Side-chain changes in a nanobody against a Microbacterium rhodanese domain-containing protein

The starting design was a 113-residue nanobody (VHH), modelled against a helix and nearby loops of a rhodanese domain-containing protein from an unclassified Microbacterium. All structures and binding outcomes described here were predicted computationally, not measured.

Target sequence: MSDTATVPVVSIEDVEGFIADGSRTIVDVNSAERYAEGHVPGALHVDKTNLEAELPADRSAGLVFYCGGPTCQAAPNAARVAASIGYENVAVLSAGISGWTESGKPVETA

Starting design: EVQLVESGGGVVQPGGSLRLSCVASRIDSSRSIRAWYRQTPGNQRDWLATILVGGITYYADSVKGRFTVSRDNAKNTVYLQMNSLRPEDTALYYCRDQYRNYWGQGTLVTVSS

Here is the predicted structure of the unmutated complex.
Amino acid sequence: MSDTATVPVVSIEDVEGFIADGSRTIVDVNSAERYAEGHVPGALHVDKTNLEAELPADRSAGLVFYCGGPTCQAAPNAARVAASIGYENVAVLSAGISGWTESGKPVETA
Amino acid sequence: EVQLVESGGGVVQPGGSLRLSCVASRIDSSRSIRAWYRQTPGNQRDWLATILVGGITYYADSVKGRFTVSRDNAKNTVYLQMNSLRPEDTALYYCRDQYRNYWGQGTLVTVSS
Repeated sequence: MSDTATVPVVSIEDVEGFIADGSRTIVDVNSAERYAEGHVPGALHVDKTNLEAELPADRSAGLVFYCGGPTCQAAPNAARVAASIGYENVAVLSAGISGWTESGKPVETA
Repeated sequence: EVQLVESGGGVVQPGGSLRLSCVASRIDSSRSIRAWYRQTPGNQRDWLATILVGGITYYADSVKGRFTVSRDNAKNTVYLQMNSLRPEDTALYYCRDQYRNYWGQGTLVTVSS
């Protein structure tokens, strides 16, 4: 887990606050099908193989990445790639969409 | 493309009420998270209230109990009801669609005796 030690982790409550006040962009790196079935409200779907082209152009924007749940590596990997290409403020919701829904939080569907 | 237009701003006395409207065009408002912000000169925009697609609302502590956000999906409109207005509520009020990060042009509210 040493590679993930450099990427901050945020809680479900943190992300709910970011949704409320719009202070960070939530990025879903699940498949397009998973995203359509249910995603964190307002989350941007980004193809994890095309991050530079699909992420917001403003590299000072705060980004929170998530995928399926705590064992999914797509989100921490995406966060590290984003940091390597100049995004200044990246974090991971390690609970993923599974933790989000288990906590009773609302989802959007496509 | 989303276009947001705020209206309802004006001059009101302290203790008064005002209702702001935010009309969206060319979007499915059932998929849009709308929020209200305000800005005074020289300062960042302050978040005030948000309404989710399903109708759940959140409020900043500074306006909780005085401001109410609501939505009318048939009109693609979100409202901000402002009660018990104070001089410090004087600001340019913005509507935002947080899903696509679109902002309106703002509507000015002046609370002055």

Residues are numbered sequentially along each chain, not by an antibody scheme. At the target helix, binder W47 (framework) and T50 (CDR2) lay against A20 and hydrogen-bonded to its backbone. Binder Y58 touched target A20 and bonded to E16, while binder Y37 and R96 bonded to the backbones of target D21 and G22, respectively. Along the loops, binder I33 met target P41, Y99 met target G42, I56 met target P106, and V53 met target E108. A script made each candidate by changing the working design, the best nanobody up to that point.

1. The first candidate combined R31I in CDR1 with Q98K in CDR3. R31 had no steady target contact, and Q98 only grazed target I19 through G22. The pair ranked far worse, and no reliable binding arrangement emerged. Such sparse original contacts did not explain the loss.

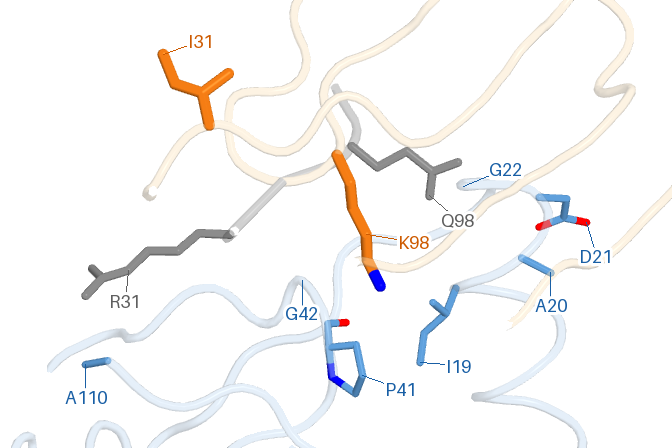
Q98K and R31I laid onto the earlier pose near target I19 to G22, with old side chains gray, new ones orange and target residues blue. Dashes in these pictures mark polar contacts in a single prediction; a bond that most other predictions lack is treated as absent in the text.

2. I33F enlarged the CDR1 residue resting on target P41, and R96K replaced the CDR3 arginine bonded to the target G22 backbone. The result was a large predicted loss, with the nanobody's placement uncertain. Phenylalanine may have crowded the proline, or lysine may have lacked arginine's reach.

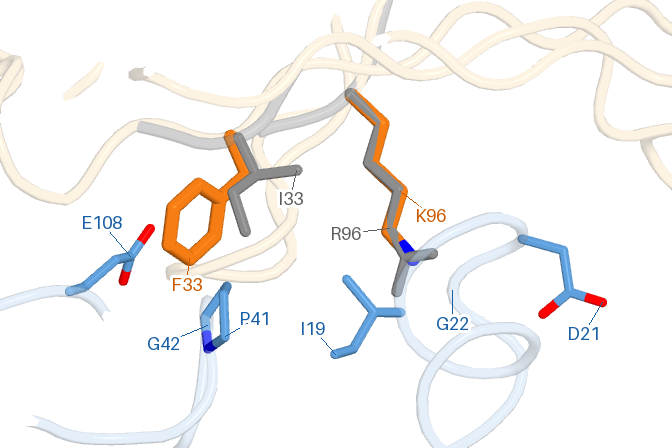
I33F and R96K overlaid on the earlier pose, near target P41 and G22.

3. T50V removed a hydroxyl from the residue bonded to target A20, while Q98S shortened the glutamine skirting target I19 to G22. This was predicted to be severely damaging, and no dependable complex formed. Valine resembles threonine in shape but lacks its polar group, which offered a plausible cause, although Q98S could have contributed.

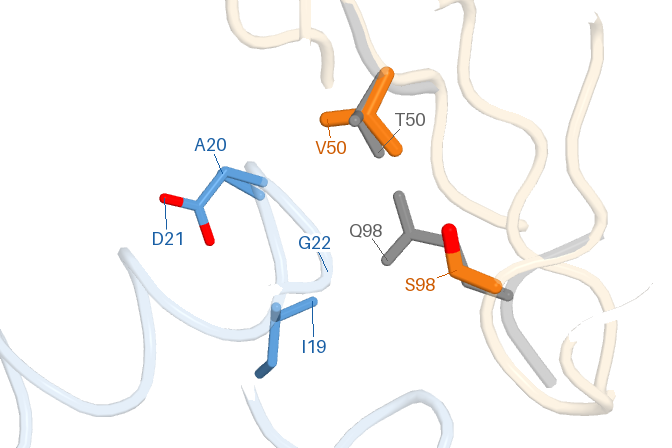
Q98S and T50V on the earlier pose, beside target I19 to G22.

4. V53K and Y58W changed two CDR2 residues, the first lying on target E108 and the second on target E16 and A20. They were predicted to be tolerated, ranking about level, and were not kept. K53 made no lasting contact despite its opposite charge to target E108. W58 retained only the packing on target A20, suggesting that the bond to E16 was dispensable here.

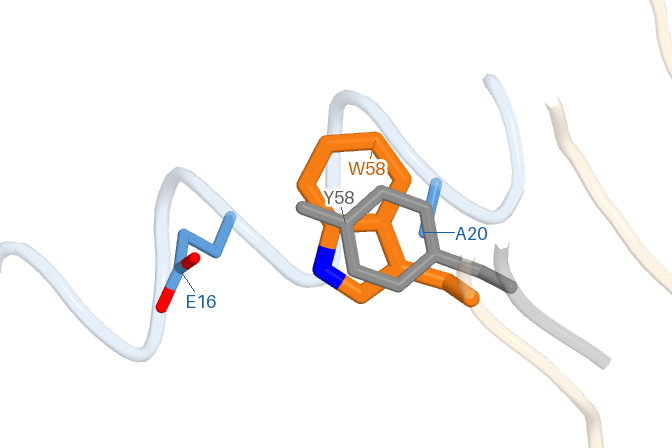
Y58W beside target E16 and A20.

5. V53H altered the contact with target E108, and R96N shortened the residue bonded to target G22. The candidate was far inferior by the score and could not be placed with confidence. Asparagine probably could not span the same distance as arginine, though the histidine's effect was not separated.

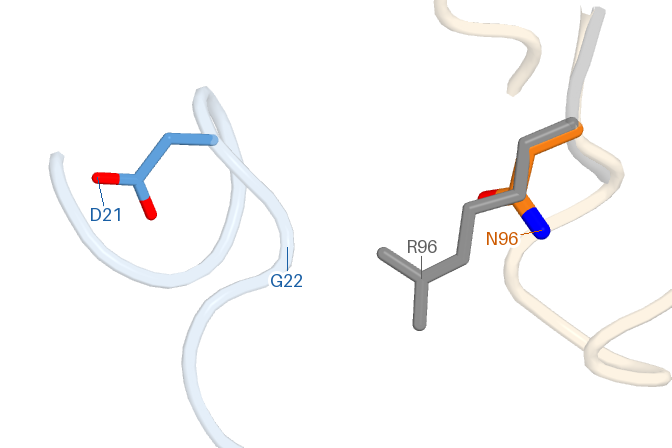
R96N superimposed on the earlier pose, near target D21 and G22.

6. R31E reversed a charge with no steady target partner, and Y58F removed the hydroxyl from the tyrosine bonded to target E16. A large predicted loss followed, leaving the binding mode unresolved. Since candidate 4 had given up that bond without penalty, its removal alone seemed an incomplete explanation.

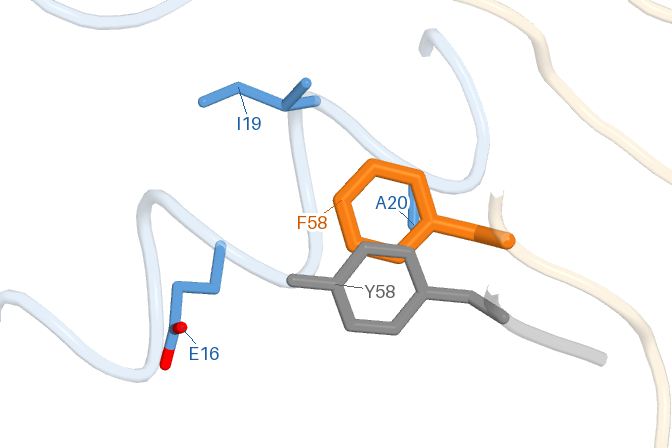
Y58F with target E16, I19 and A20.

7. Y58L replaced the ring on target E16 and A20, and R96K again altered the partner of target G22. The pair ranked far worse, with no trustworthy placement. Leucine may have covered the helix less well than a flat ring, but R96K had also appeared in an earlier loss.

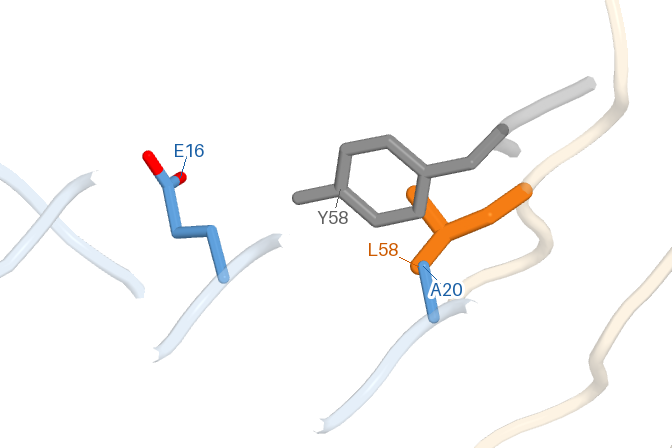
Y58L next to target E16 and A20.

8. R31K exchanged one basic residue for another at a position without steady contact, and Q98R lengthened the residue brushing target I19 to G22. The ranking was essentially unchanged, so the working design stayed. R98 bonded to the target I19 backbone and lay against G22. The nanobody shifted: L52 reached target I19, I56 reached target P41, and the G54 backbone bonded to target E108. Meanwhile binder I33, T50 and V53 lost their packing, perhaps cancelling those additions.

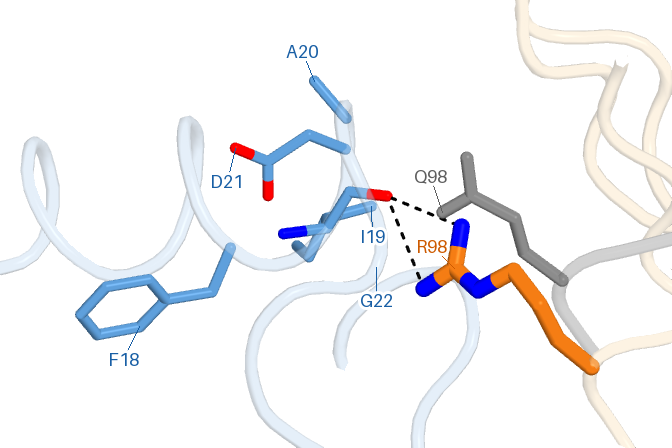
Q98R alongside target F18 to G22.

9. V53Y introduced a ring where valine met target E108, while Y58L removed the ring on target E16 and A20. The combination was predicted to be strongly damaging and gave no convincing complex. A second loss involving L58 was consistent with an aromatic preference, although bulk at binder position 53 could also have mattered.

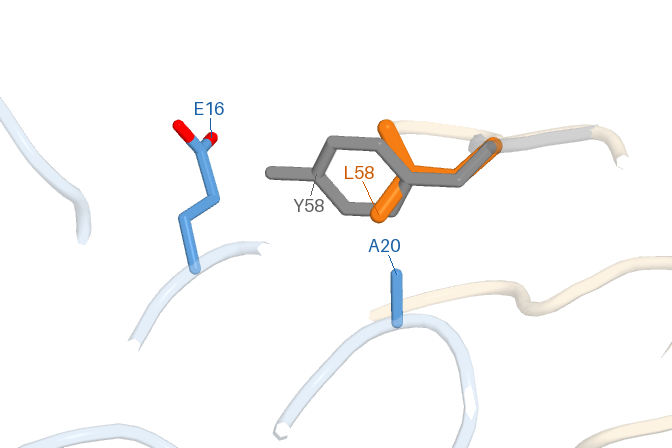
Y58L laid onto the earlier pose, by target E16 and A20.

10. L52N and I56P both fell in CDR2, where L52 lightly touched target I19 and P106, and I56 rested on target P106. The candidate ranked far worse, and its orientation was uncertain. Proline restricts the backbone and removes an amide hydrogen, so it may have distorted the loop; asparagine may also have suited the nonpolar surroundings poorly.

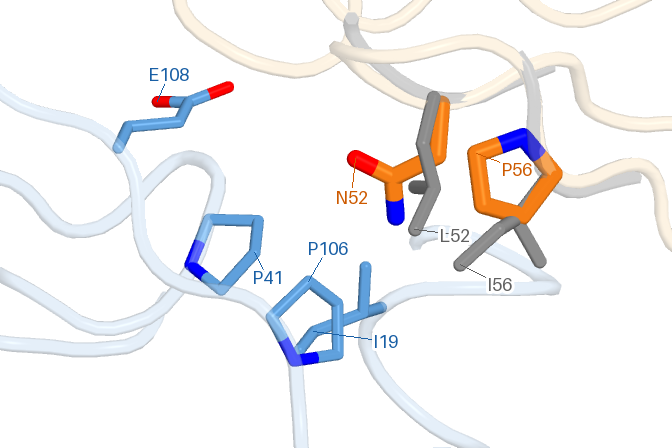
L52N and I56P on the earlier pose, near target I19, P41 and P106.

11. R34M in CDR1 and R100H in CDR3 replaced two arginines, neither in steady contact with the target. The pair was superior by the score and became the working design. Neither new residue engaged the target, and binder R96 lost its bond to target G22. Direct contacts did not explain the gain, which may have reflected altered loop conformation or charge.

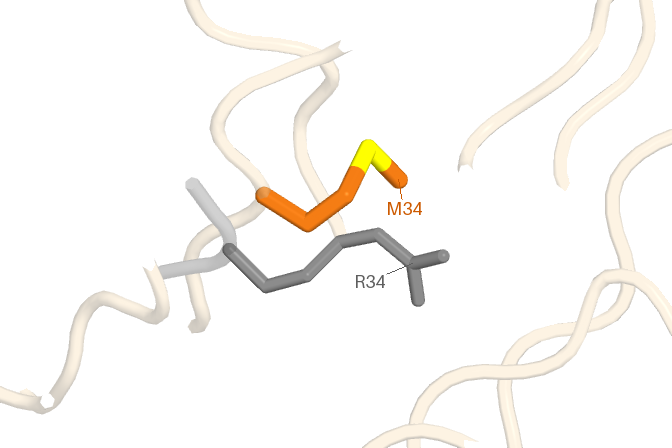
R34M, with no target residue close enough to be drawn.

12. I33A and L52P changed two residues that both now leaned on target P41. This brought a large predicted loss, without a credible docked arrangement. Alanine probably left the target proline less covered, and a proline in CDR2 may have strained that loop.

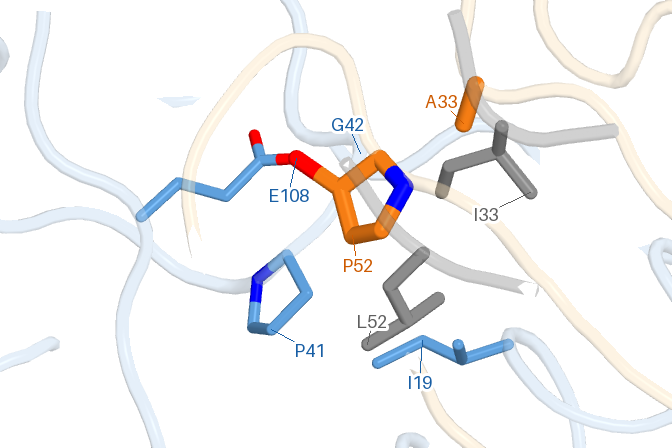
I33A and L52P near target I19, P41 and G42.

13. V53I enlarged the residue against target E108, and G54R replaced a CDR2 glycine with no persistent contact. The candidate was far inferior by the score, and its position on the target was doubtful. Crowding or added positive charge at the loop tip could have been responsible.

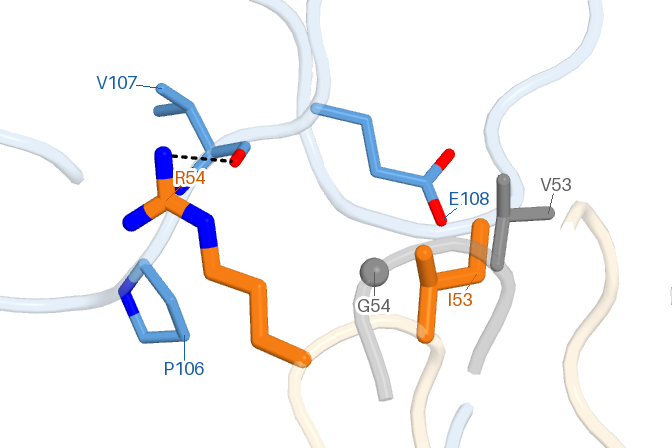
V53I and G54R beside target P106, V107 and E108.

14. G54D placed an acid at that same glycine, and Q98R replaced a glutamine that by now bonded to the target I19 backbone and lay on G22. The changes were predicted to be advantageous and were carried forward. D54 just reached target P106, while R98 preserved the glutamine's contacts. These small differences did not establish which change helped.

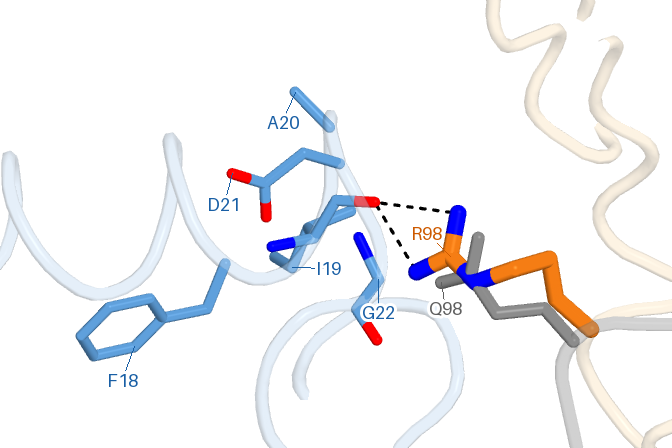
Q98R with target I19, A20 and G22.

15. D28I and S29V made two CDR1 positions hydrophobic, neither having had steady target contact. They were predicted to be tolerated, with no clear gain, and were not adopted. The new side chains also stayed off the target, probably explaining the indifference.

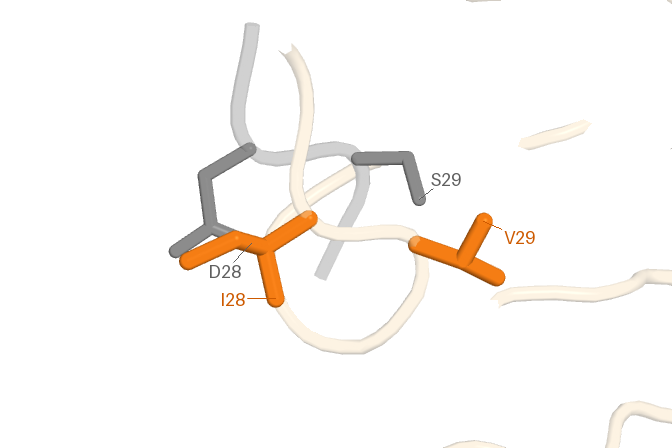
D28I and S29V, with no target residue near enough to show.

16. S32V changed a CDR1 residue without a regular target partner, and I56T made the residue on target P106 smaller and more polar. The candidate ranked better and became the working design. V32 made no stable contact, and T56 only skimmed target P106. Close packing from this position therefore seemed unnecessary, but the contacts left the gain unexplained.

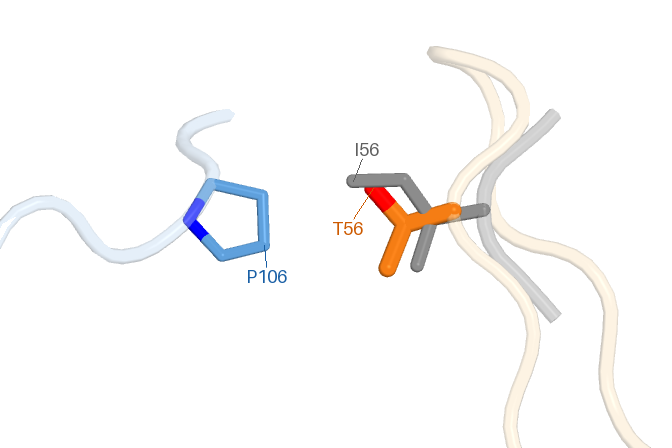
I56T beside target P106.

17. I33K put a charge in place of the isoleucine on target P41. R98I replaced the arginine that lay on target G22 and now bonded to the I19 and A20 backbones. The predicted loss was large, and no reliable pose remained. Isoleucine's side chain cannot donate hydrogen bonds, and lysine is costly to bury, so either could have been the cause.

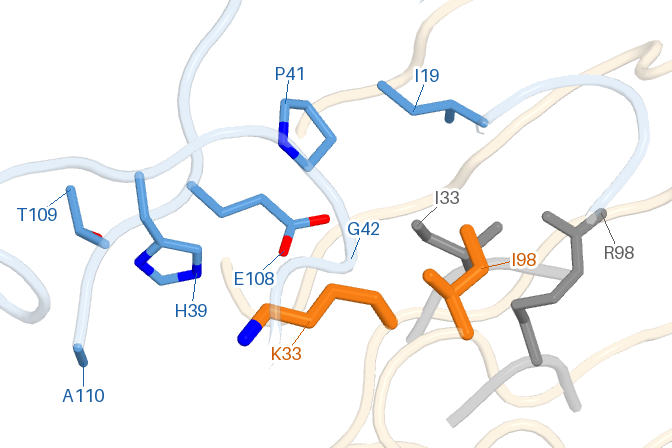
R98I and I33K near target I19, P41 and G42.

18. L52M changed the leucine now resting on target P41 and P106, while R98Y changed the partner of target I19, A20 and G22. The pair ranked far worse and had no well-defined placement. A rigid tyrosine may have missed the backbone groups that arginine reached, or methionine may have fitted the prolines less snugly.

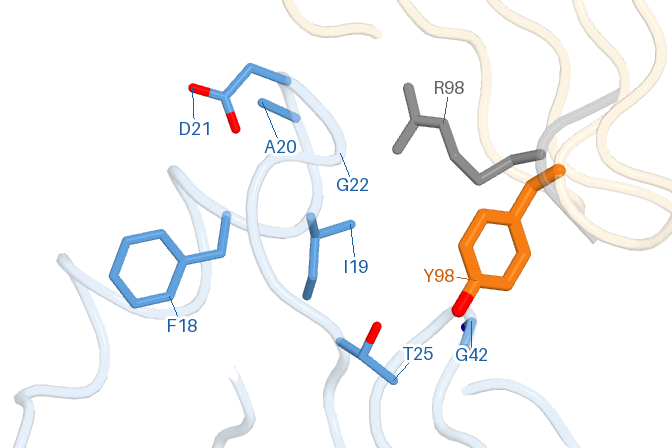
R98Y overlaid on the earlier pose, near target I19, A20 and G22.

19. I33S shrank the residue on target P41, and T50F put a ring in place of the threonine bonded to target A20. This was predicted to be highly damaging, and the complex could not be modelled confidently. Lost nonpolar cover of the proline and crowding at the helix were both plausible reasons.

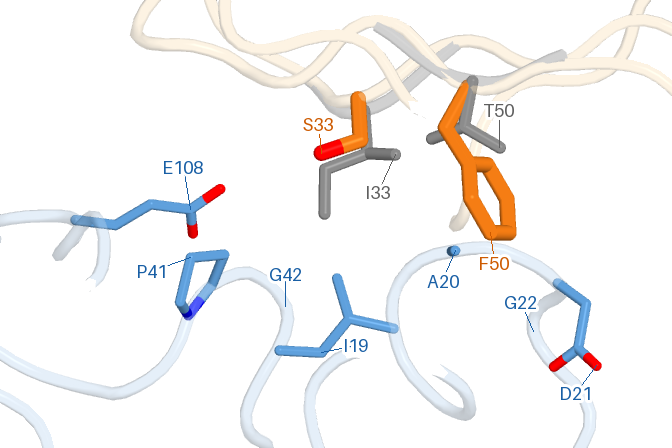
T50F and I33S on the earlier pose, near target A20 and P41.

The best design was candidate 16, which carried S32V, R34M, G54D, I56T, Q98R and R100H. It ranked far better than the starting design, and its predicted interface was moderately confident.

Final design: EVQLVESGGGVVQPGGSLRLSCVASRIDSSRVIMAWYRQTPGNQRDWLATILVDGTTYYADSVKGRFTVSRDNAKNTVYLQMNSLRPEDTALYYCRDRYHNYWGQGTLVTVSS

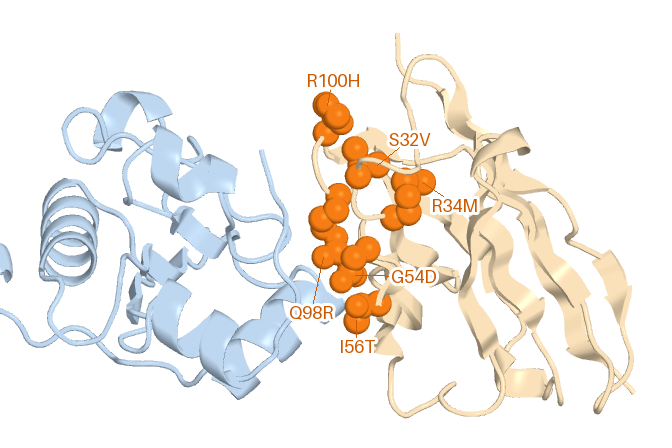
The final complex, with the target pale blue, the binder pale orange and side chains differing from the start as orange spheres.

The predictions favored a binder that offered hydrogen bonds to the backbone at the end of the target helix. Binder W47 and the small, polar T50 bonded to target A20, while the long donor R98 reached target I19 and A20 and lay on G22. An aromatic residue at binder position 58 covered target A20, with tyrosine also bonding to target E16. On the loops, the favored side chains were mostly aliphatic: I33 on target P41, L52 on target P41 and P106, and V53 on target E108, although that last contact could be spared. Binder Y99 rested on target G42 and bonded to target E108.

The predictions argued against replacing binder I33, T50 or L52, substituting R96 while it held target G22, removing the ring at binder position 58, or introducing proline into CDR2. At binder position 98, only glutamine and arginine appeared in well-ranked designs. Because every change came paired with another, these preferences remain inferences, and the gains involving residues away from the interface suggest that the positions supporting the loops also deserve attention.